# Reading a Nanobody Interface on a Small DNA-Binding Domain

The surface covered by this binder has two parts: a helix lined with acidic and small apolar residues, and a nearby loop that offers a tryptophan, a proline, a histidine and a leucine. A lysine and an arginine add positive charge around the edges. The target is a methylated-DNA-[protein]-cysteine S-methyltransferase DNA binding domain-containing protein from Planctomycetota. The binder is a nanobody, numbered here sequentially along its chain.

Target sequence: MASTRAAEVAEVLWELKRAGKVATYTAIARRAGFSAGANGRAMKACLKTIRRDWPHLQWWRAISDDKTVKAGGEQEGHLKEIGIEPSGDPQDGRASLIVEDEAVMNWEAAEETEAAELG

Starting binder sequence: QVQLVESGGGLVQPGGSLRLSCAASRSFSSSTILGWYRQAPGKERESVASHLDGDPDYYADSVKGRFTISRDNAKNTVYLQMNSLKPEDTAVYYCTTLFIPLREVSWGQGTQVTVSS

This is the structural model for those sequences.
């Protein structure tokens, strides 16, 4: 049996997909048991692999800790579809996001729901 | 640990068909992602087809309309039906599973498919 960093991130993304929520790189990495690295480098590498290898997972639910995305990019488009809008004009090609608390994953509540489904 | 065993590869002429099978040592659930990948000599591994309940099946553009992923839960087996095979389909084909929530990714050892006259 092999457990990889990408597999642990993939499970976190699946949790986000089920809940309809987003989470920052730091929060996802902590949930998956590792550090996101400088400027989210380790997480970005995982997400690139997941985007390539696991098309059913929604890589775009992982957002950078500064809550910005590439302006006009694929991730921005996906986030807009679930109601997470950019604010203001892009800065250096990146758009800031308005992320309401309700859009952010709460693992305590999700664990209660998962336990009820299994029980 | 999940063990995956691929079978059904072989040598086939262009235009021919093969059906790959992947037997798993564990039952699949509605949260199990089932996939087929391939790697040709000198190329990077690529996703060919994958299935997750509740989503449309995924196919690489190069195989759409020719390949079909399916499964038989009673036999813990996933299949890849490959029709209208072309020489460019020559590769080692791998089955993969991601079991959620167990955080377990498994890969088979591969089965060779060779399409040549």
């Amino acid at each position: 049996m092999a457990s990889t960093r990408a597999a642990e991130v993939a499970e976190v993304l699946w949790e986000l997909k089920r809940a309809g929520k987003v989470a920052t790189y730091t929060a996802i990495a902590r949930r998956a048991g590792f550090s996101a690295g400088a400027n989210g480098r380790a997480m970005k590498a995982c997400l690139k692999t997941i985007r390539r290898d696991w098309p059913h997972l929604q890589w775009w639910r992982a957002i950078s800790d500064d809550k910005t995305v590439k302006a006009g990019g694929e991730q921005e488009g996906h986030l807009k579809e679930i109601g997470i809008e950019p604010s203001g004009d892009p800065q250096d090609g990146r758009a800031s996001l308005i992320v309401e608390d309700e859009a952010v994953m709460n693992w305590e509540a999700a664990e209660e729901t998962e336990a009820a489904e299994l029980g | 640990q999940v063990q995956l065993v691929e079978s059904g590869g072989g040598l086939v002429q262009p235009g021919g068909s093969l059906r790959l099978s992947c037997a798993a040592s564990r039952s699949f659930s509605s949260s199990t992602i089932l996939g087929w990948y391939r790697q040709a000599p000198g190329k990077e591994r690529e996703s060919v087809a994958s299935h997750l309940d509740g989503d449309p099946d995924y196919y690489a553009d190069s195989v759409k309309g020719r390949f079909t992923i399916s499964r038989d839960n009673a036999k813990n087996t996933v299949y890849l039906q490959m029709n209208s095979l072309k020489p460019e389909d020559t590769a080692v084909y791998y089955c993969t599973t991601l079991f959620i929530p167990l955080r377990e990714v498994s890969w088979g050892q591969g089965t060779q498919v060779t399409v040549s006259s």

In the starting model, binder CDR1 and CDR3 met target Trp54, while CDR3 also lay along the helix at Glu8, Glu11 and Trp14. CDR2 reached His56 and Lys17, and framework Arg45 paired with Asp53. Every structure and every verdict below was computed; no binding was measured. A variant replaced the working design only when it was predicted to bind tighter.

## Arginine 103 and isoleucine 33

The first variant changed arginine 103 to leucine. In CDR3, binder Arg103 had packed on target Glu8 and Glu11 and formed a salt bridge with Glu11. So, the arginine 103 to leucine variant versus the working design: the variant was predicted to bind weaker. Its pose was too uncertain to read contacts from. Leucine has no charge to offer an acidic helix, which probably explains the loss.

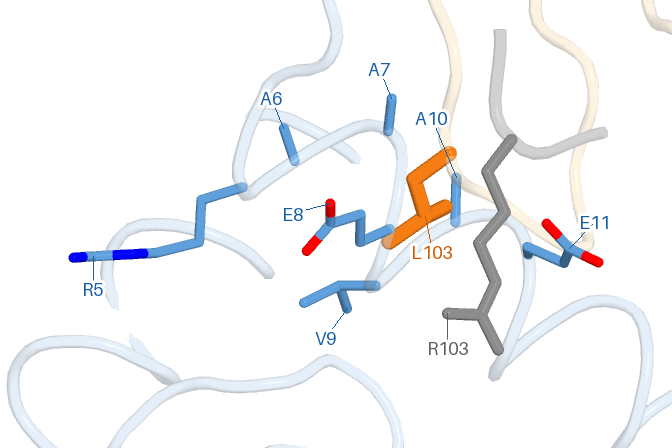
Arginine 103 to leucine near target Glu8 and Glu11, with the old side chain gray, the new one orange and target residues blue, laid onto the earlier design's pose. In every panel, a dashed line is a polar contact in that particular model; the description keeps to bonds found in a majority of the models.

The next variant changed isoleucine 33 to aspartate. Binder Ile33, in CDR1, had packed on target Trp54 and Leu57. Re: isoleucine 33 to aspartate on this binder, the prediction was much looser binding. No reliable placement emerged for the new residue. A likely reason is that a charged carboxylate is poorly suited to an apolar contact.

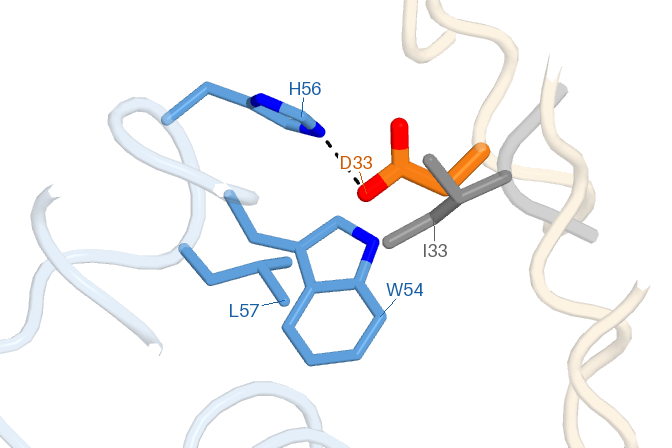
Isoleucine 33 to aspartate beside target Trp54, His56 and Leu57.

## The CDR2 edge and the CDR3 tip

Three changes came together: aspartate 55 to glutamate, phenylalanine 99 to aspartate, and valine 105 to glutamate. Binder Asp55 had bridged to target Lys17 and hydrogen-bonded to His56; Phe99 had no steady target contact; Val105 had packed on Trp54. Should the binder carry all three, its affinity for the target was predicted to rise by a large margin, so they entered the working design. Glu55 kept the Lys17 salt bridge but not the His56 bond, and Glu105 still packed on Trp54. Elsewhere, binder Leu98 and Arg103 gained packing on target Ala7, while Ser31 lost Trp14. The contacts do not show which change mattered most.

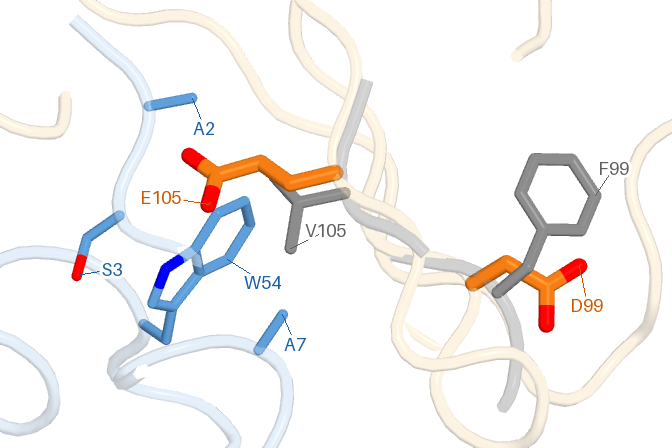
Valine 105 to glutamate and phenylalanine 99 to aspartate near target Ala7 and Trp54.

A single change followed, isoleucine 100 to leucine. Binder Ile100 had packed on target Glu11 and Trp14. With leucine 100, the binder appeared in the model to bind more tightly, a plain gain, and the change was kept. Leu100 packed on target Ala10, Trp14 and Leu57. The likely benefit is that this apolar side chain now met more apolar neighbors.

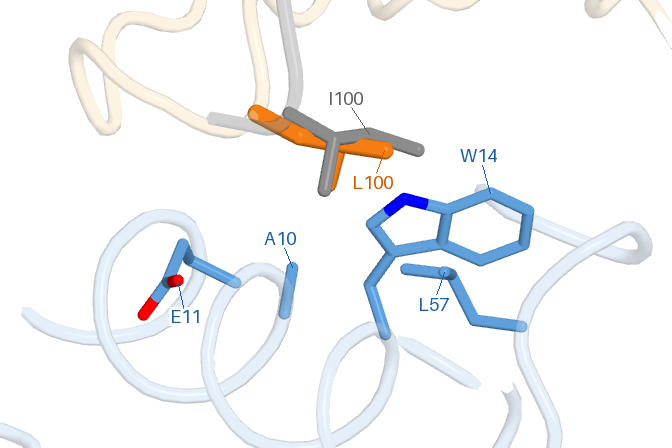
Isoleucine 100 to leucine near target Ala10, Glu11, Trp14 and Leu57.

## Isoleucine 33 and the CDR2 rim

The same swap was then tried in CDR1: isoleucine 33 to leucine. In the working design, binder Ile33 packed on target Trp54, His56 and Leu57. Isoleucine 33 to leucine, for the target: unfavorable, by prediction. Leu33 touched the same three residues, and binder Arg103 even gained a backbone hydrogen bond to target Ser3. Contacts alone do not explain the loss; a poorer fit of the differently branched side chain is one possibility.

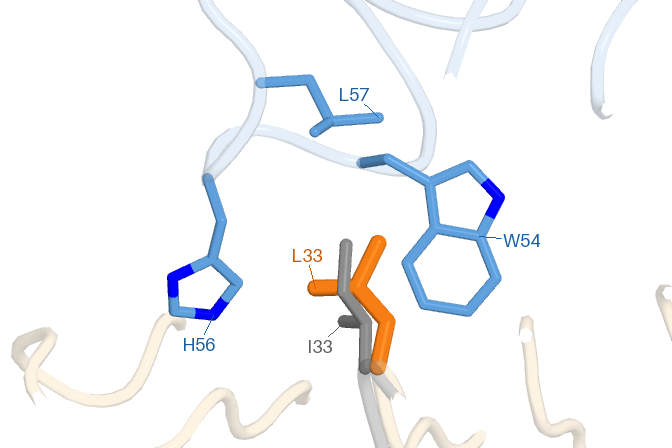
Isoleucine 33 to leucine beside target Trp54, His56 and Leu57.

Another variant joined four changes: serine 50 to glutamine, glutamate 55 to histidine, threonine 97 to isoleucine, and arginine 103 to valine. Binder Ser50 had bonded to target His56 through both backbone and side chain, Glu55 had bridged to Lys17, and Thr97 had only grazed Trp54. Arg103 had packed on Ala7, Glu8 and Glu11, bridged to Glu11 and hydrogen-bonded to the backbone of Arg31. Computed against the working design, the outcome was strongly negative for binding. Gln50 gained contacts with Asp53, Trp54 and Pro55, and His55 still hydrogen-bonded to Lys17, but Val103 could only pack. Losing two salt bridges at once is a plausible cause, though the four changes cannot be separated.

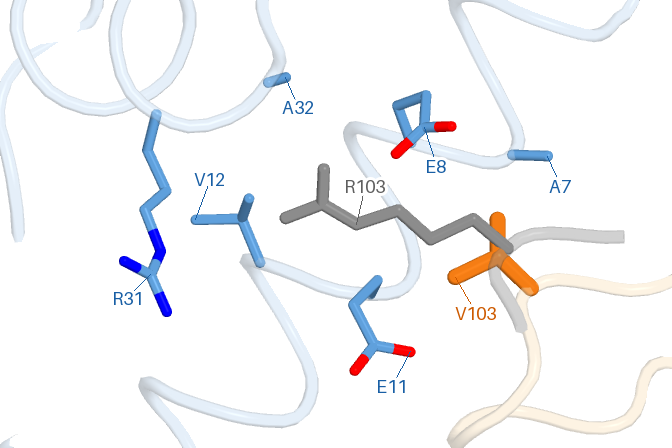
Arginine 103 to valine near target Ala7, Glu8, Glu11 and Arg31.

Next came glutamate 55 to aspartate, arginine 103 to glycine, and glutamate 105 to valine. Two of these restored starting residues. Binder Glu55 had bridged to target Lys17, Arg103 had held the helix as before, and Glu105 had packed on Trp54 despite lying near the like-charged Asp53. So, this triple variant versus the working design: the variant was predicted to bind far weaker. Asp55 kept the Lys17 bridge and added a His56 hydrogen bond, and Val105 still packed on Trp54. Gly103, however, hardly met the helix, which makes the missing arginine side chain a likely contributor.

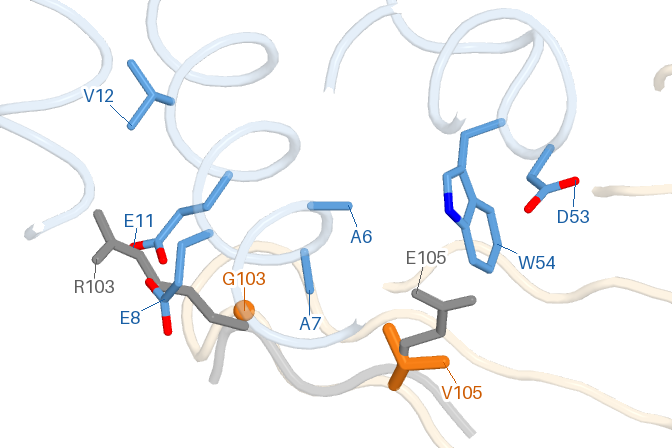
Arginine 103 to glycine and glutamate 105 to valine near target Glu8, Glu11 and Trp54.

The following variant isolated position 55, changing glutamate 55 to valine. The old binder residue had bridged to target Lys17. Re: glutamate 55 to valine on this binder, the model called for much looser binding. Val55 packed on His56 instead, while binder Ile33 lost its His56 packing. An uncharged side chain cannot pair with a lysine, the simplest explanation for the drop.

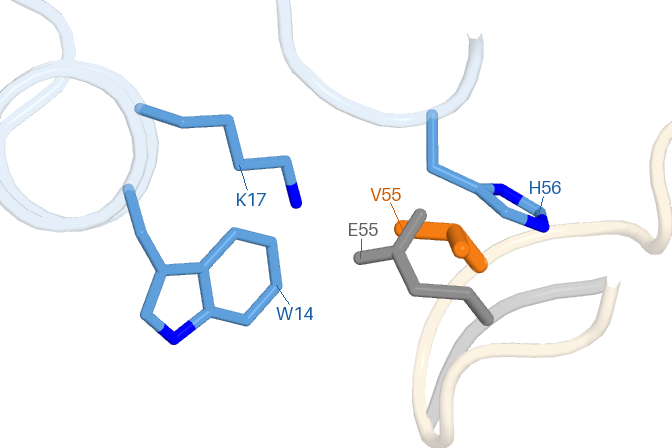
Glutamate 55 to valine near target Trp14, Lys17 and His56.

## The apolar center and histidine 56

CDR1 was revisited with isoleucine 33 to glutamate, replacing a binder residue that packed on target Trp54, His56 and Leu57. Should the binder carry glutamate 33, its affinity was predicted to fall sharply. The model gave no dependable pose. As with aspartate, placing a charge among mostly apolar partners is the probable problem.

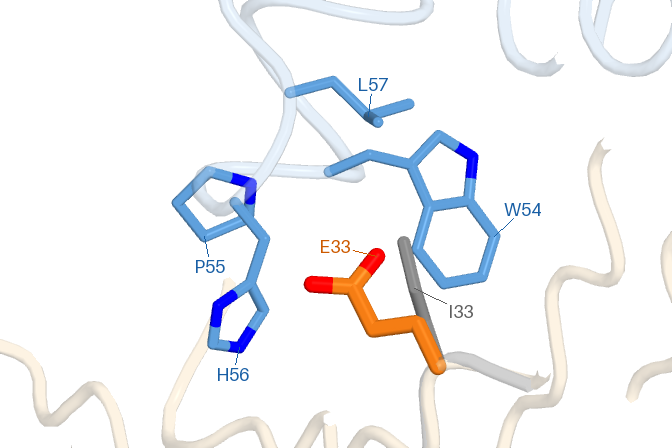
Isoleucine 33 to glutamate near target Trp54, Pro55, His56 and Leu57, laid onto the earlier design's pose.

Another variant combined serine 50 to tyrosine, tyrosine 58 to histidine, and leucine 100 to isoleucine. Binder Ser50 had bonded to target His56, Tyr58 had packed on Pro55, and Leu100 had packed on Ala10, Trp14 and Leu57. With these three changes, the binder appeared in the model to bind far less tightly. No new contacts could be trusted, so the result cannot be assigned to any one position.

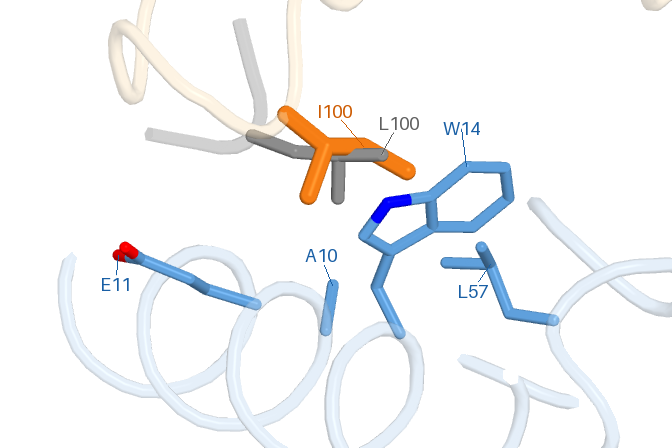
Leucine 100 to isoleucine near target Ala10, Glu11, Trp14 and Leu57.

Position 50 was then tested alone, by serine 50 to glycine. Binder Ser50 had made both its backbone and side-chain hydrogen bonds to target His56. Serine 50 to glycine, for the target: unfavorable, by prediction. Gly50 only brushed His56, and although binder Pro56 gained a backbone hydrogen bond there, Ile33 lost its His56 packing. Glycine lacks the hydroxyl that serine offers a polar partner, a reasonable account of the loss.

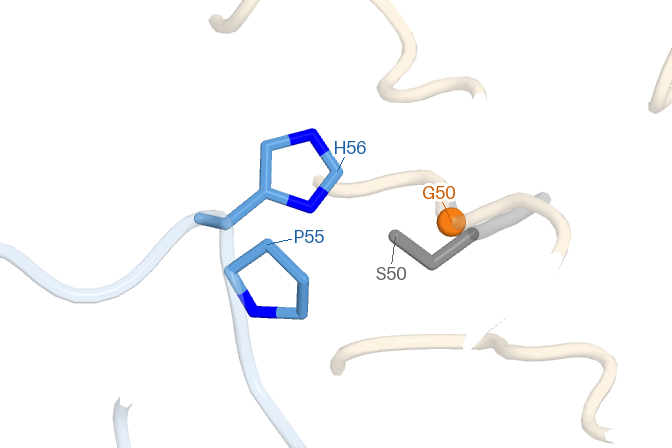
Serine 50 to glycine near target Pro55 and His56.

## CDR3 across the helix and loop

Three changes came next: aspartate 57 to leucine, leucine 98 to aspartate, and arginine 103 to leucine. Binder Asp57 had made slight contact with target His56, Leu98 had packed on Ala7 and Trp54, and Arg103 had bridged to Glu11. Computed against the working design, the outcome was strongly negative for binding, and no pose was clear enough to interpret. Putting a charge at an apolar contact while removing the arginine's charge may both have hurt.

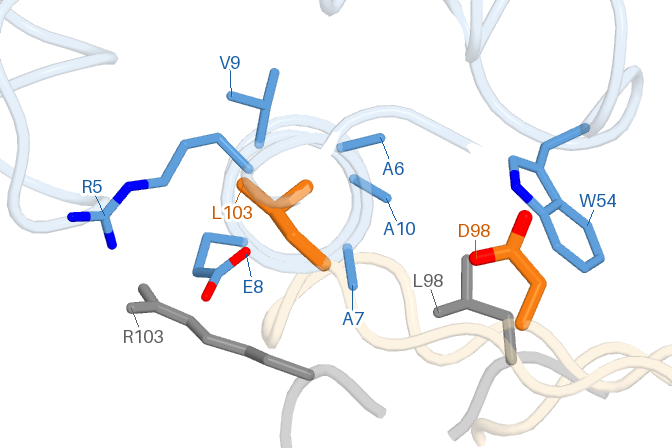
Arginine 103 to leucine and leucine 98 to aspartate near target Ala7, Glu8 and Trp54, laid onto the earlier design's pose.

A four-part variant carried tyrosine 58 to phenylalanine, leucine 98 to tryptophan, leucine 100 to phenylalanine, and arginine 103 to lysine. The old binder residues had packed on target Pro55 (Tyr58), on Ala7 and Trp54 (Leu98), and on Ala10, Trp14 and Leu57 (Leu100), with Arg103 bridging to Glu11. So, this variant versus the working design: it was predicted to bind far weaker. Phe58 kept Pro55 and Lys103 kept the Glu11 bridge, but Trp98 lost Ala7 and Phe100 lost Trp14. The whole pose shifted, and binder Arg45 lost its salt bridge with Asp53. The larger aromatic side chains may have forced that shift.

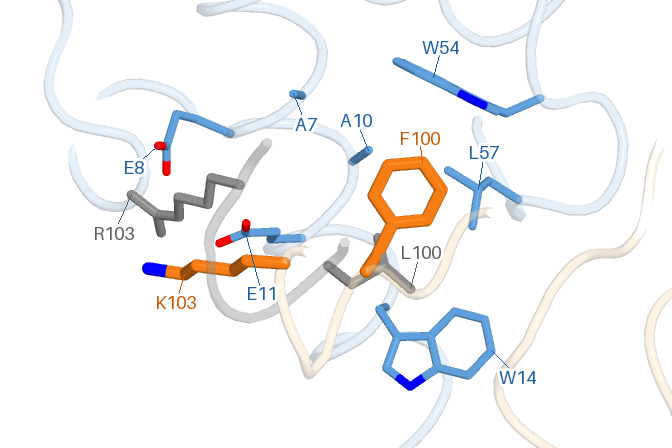
Leucine 100 to phenylalanine and arginine 103 to lysine near target Glu11, Trp14 and Leu57.

Bulk was added elsewhere by serine 50 to isoleucine, glutamate 55 to tryptophan, proline 56 to tyrosine, and proline 101 to tyrosine. Binder Ser50 had bonded to target His56 and Glu55 had bridged to Lys17; Pro56 and Pro101 had made only marginal contact with His56 and Glu11. Re: these four changes on this binder, the prediction was much looser binding. The pose was unreliable, but losing the charge at position 55 fits the earlier valine result.

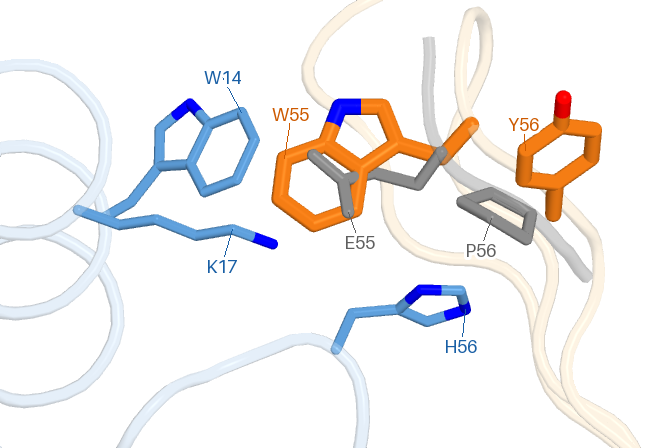
Glutamate 55 to tryptophan and proline 56 to tyrosine near target Trp14, Lys17 and His56, laid onto the earlier design's pose.

## Position 97, residue 52 and the CDR3 flank

A small change followed, threonine 97 to serine, where the binder residue had only skimmed target Trp54. Should the binder carry serine 97, its affinity was predicted to hold about steady. Ser97 made the same marginal contact, and both residues are small and polar, so little was altered.

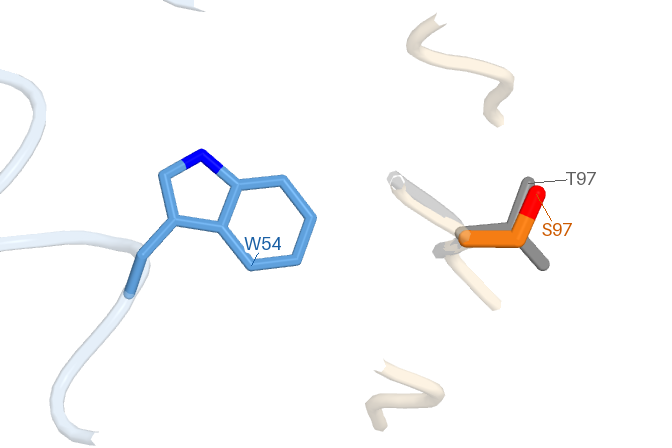
Threonine 97 to serine beside target Trp54.

Four changes were then combined: phenylalanine 28 to leucine, leucine 52 to phenylalanine, leucine 102 to arginine, and glutamate 104 to glutamine. Binder Leu52 had packed on target Trp14 and His56, Glu104 had scarcely met Ala7, and the other two had no steady contact. With these changes, the binder appeared in the model to bind more tightly, a plain gain, and all four were kept. Phe52 packed on the same two residues. An aromatic ring suits those aromatic partners, but the contacts cannot apportion the credit.

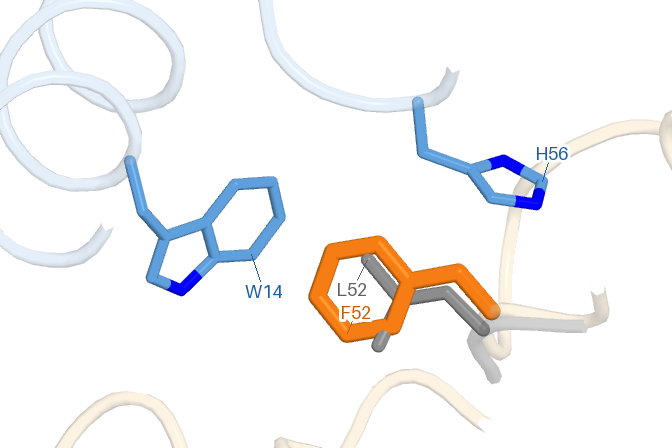
Leucine 52 to phenylalanine near target Trp14 and His56.

The last variant joined proline 56 to aspartate, tyrosine 58 to asparagine, arginine 103 to leucine, and glutamate 105 to isoleucine. Binder Pro56 had lightly met target His56, Tyr58 had packed on Pro55, and Glu105 had packed on Trp54. Arg103 had bridged to Glu11 and hydrogen-bonded to the backbones of Arg31 and Ala32. For the target, the combination was unfavorable, by a large predicted margin. Asn58 still packed on Pro55, Ile105 added Ala7, and Leu103 still packed on Glu8 and Glu11. What Leu103 could not replace was the salt bridge, a likely part of the loss.

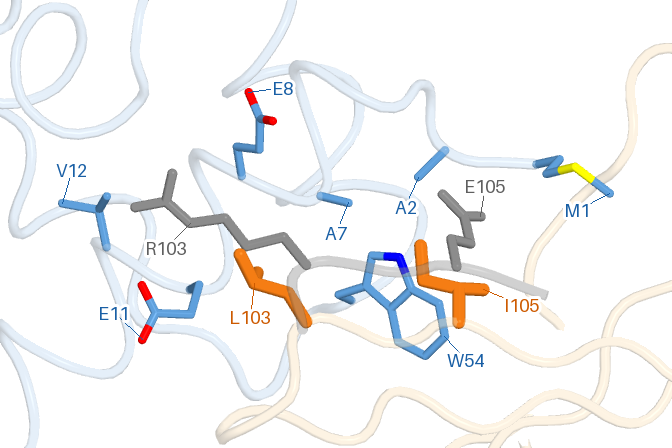
Arginine 103 to leucine and glutamate 105 to isoleucine near target Ala7, Glu8, Glu11 and Trp54.

The best design overall was therefore the one carrying glutamate 55, aspartate 99, glutamate 105, leucine 100, leucine 28, phenylalanine 52, arginine 102 and glutamine 104. It was predicted to bind far better than the start.

Final binder sequence: QVQLVESGGGLVQPGGSLRLSCAASRSLSSSTILGWYRQAPGKERESVASHFDGEPDYYADSVKGRFTISRDNAKNTVYLQMNSLKPEDTAVYYCTTLDLPRRQESWGQGTQVTVSS

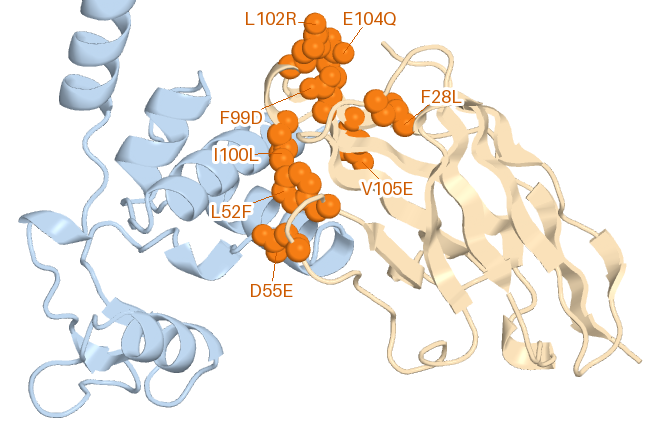
The whole final complex, with the target pale blue, the binder pale orange and the side chains that differ from the start shown as orange spheres.

## What this target wants from a binder

The predictions favored charge at the edges and apolar packing between them. At position 103, arginine suited target Glu11: leucine alone weakened predicted binding, and every combination that replaced the arginine also lost, even with lysine. At position 55, glutamate suited Lys17, and valine alone was costly. Aspartate also reached that lysine, but was never compared with glutamate in isolation.

Position 33 favored isoleucine against Trp54, His56 and Leu57; leucine was worse, and acidic residues much worse. Position 100 favored leucine over isoleucine, while phenylalanine there failed only in company. Serine 50 served His56 better than glycine did, and its larger replacements appeared only in losing combinations.

Other lessons are more tentative. Phenylalanine 52 and glutamate 105 arrived in winning groups, so their own shares are unknown. Leucine 98 and tyrosine 58 supplied packing, but their replacements were never tested alone. Position 97 tolerated serine. Overall, the predictions favored avoiding charge in the apolar center, loss of charge opposite Glu11 or Lys17, and several bulky substitutions at once.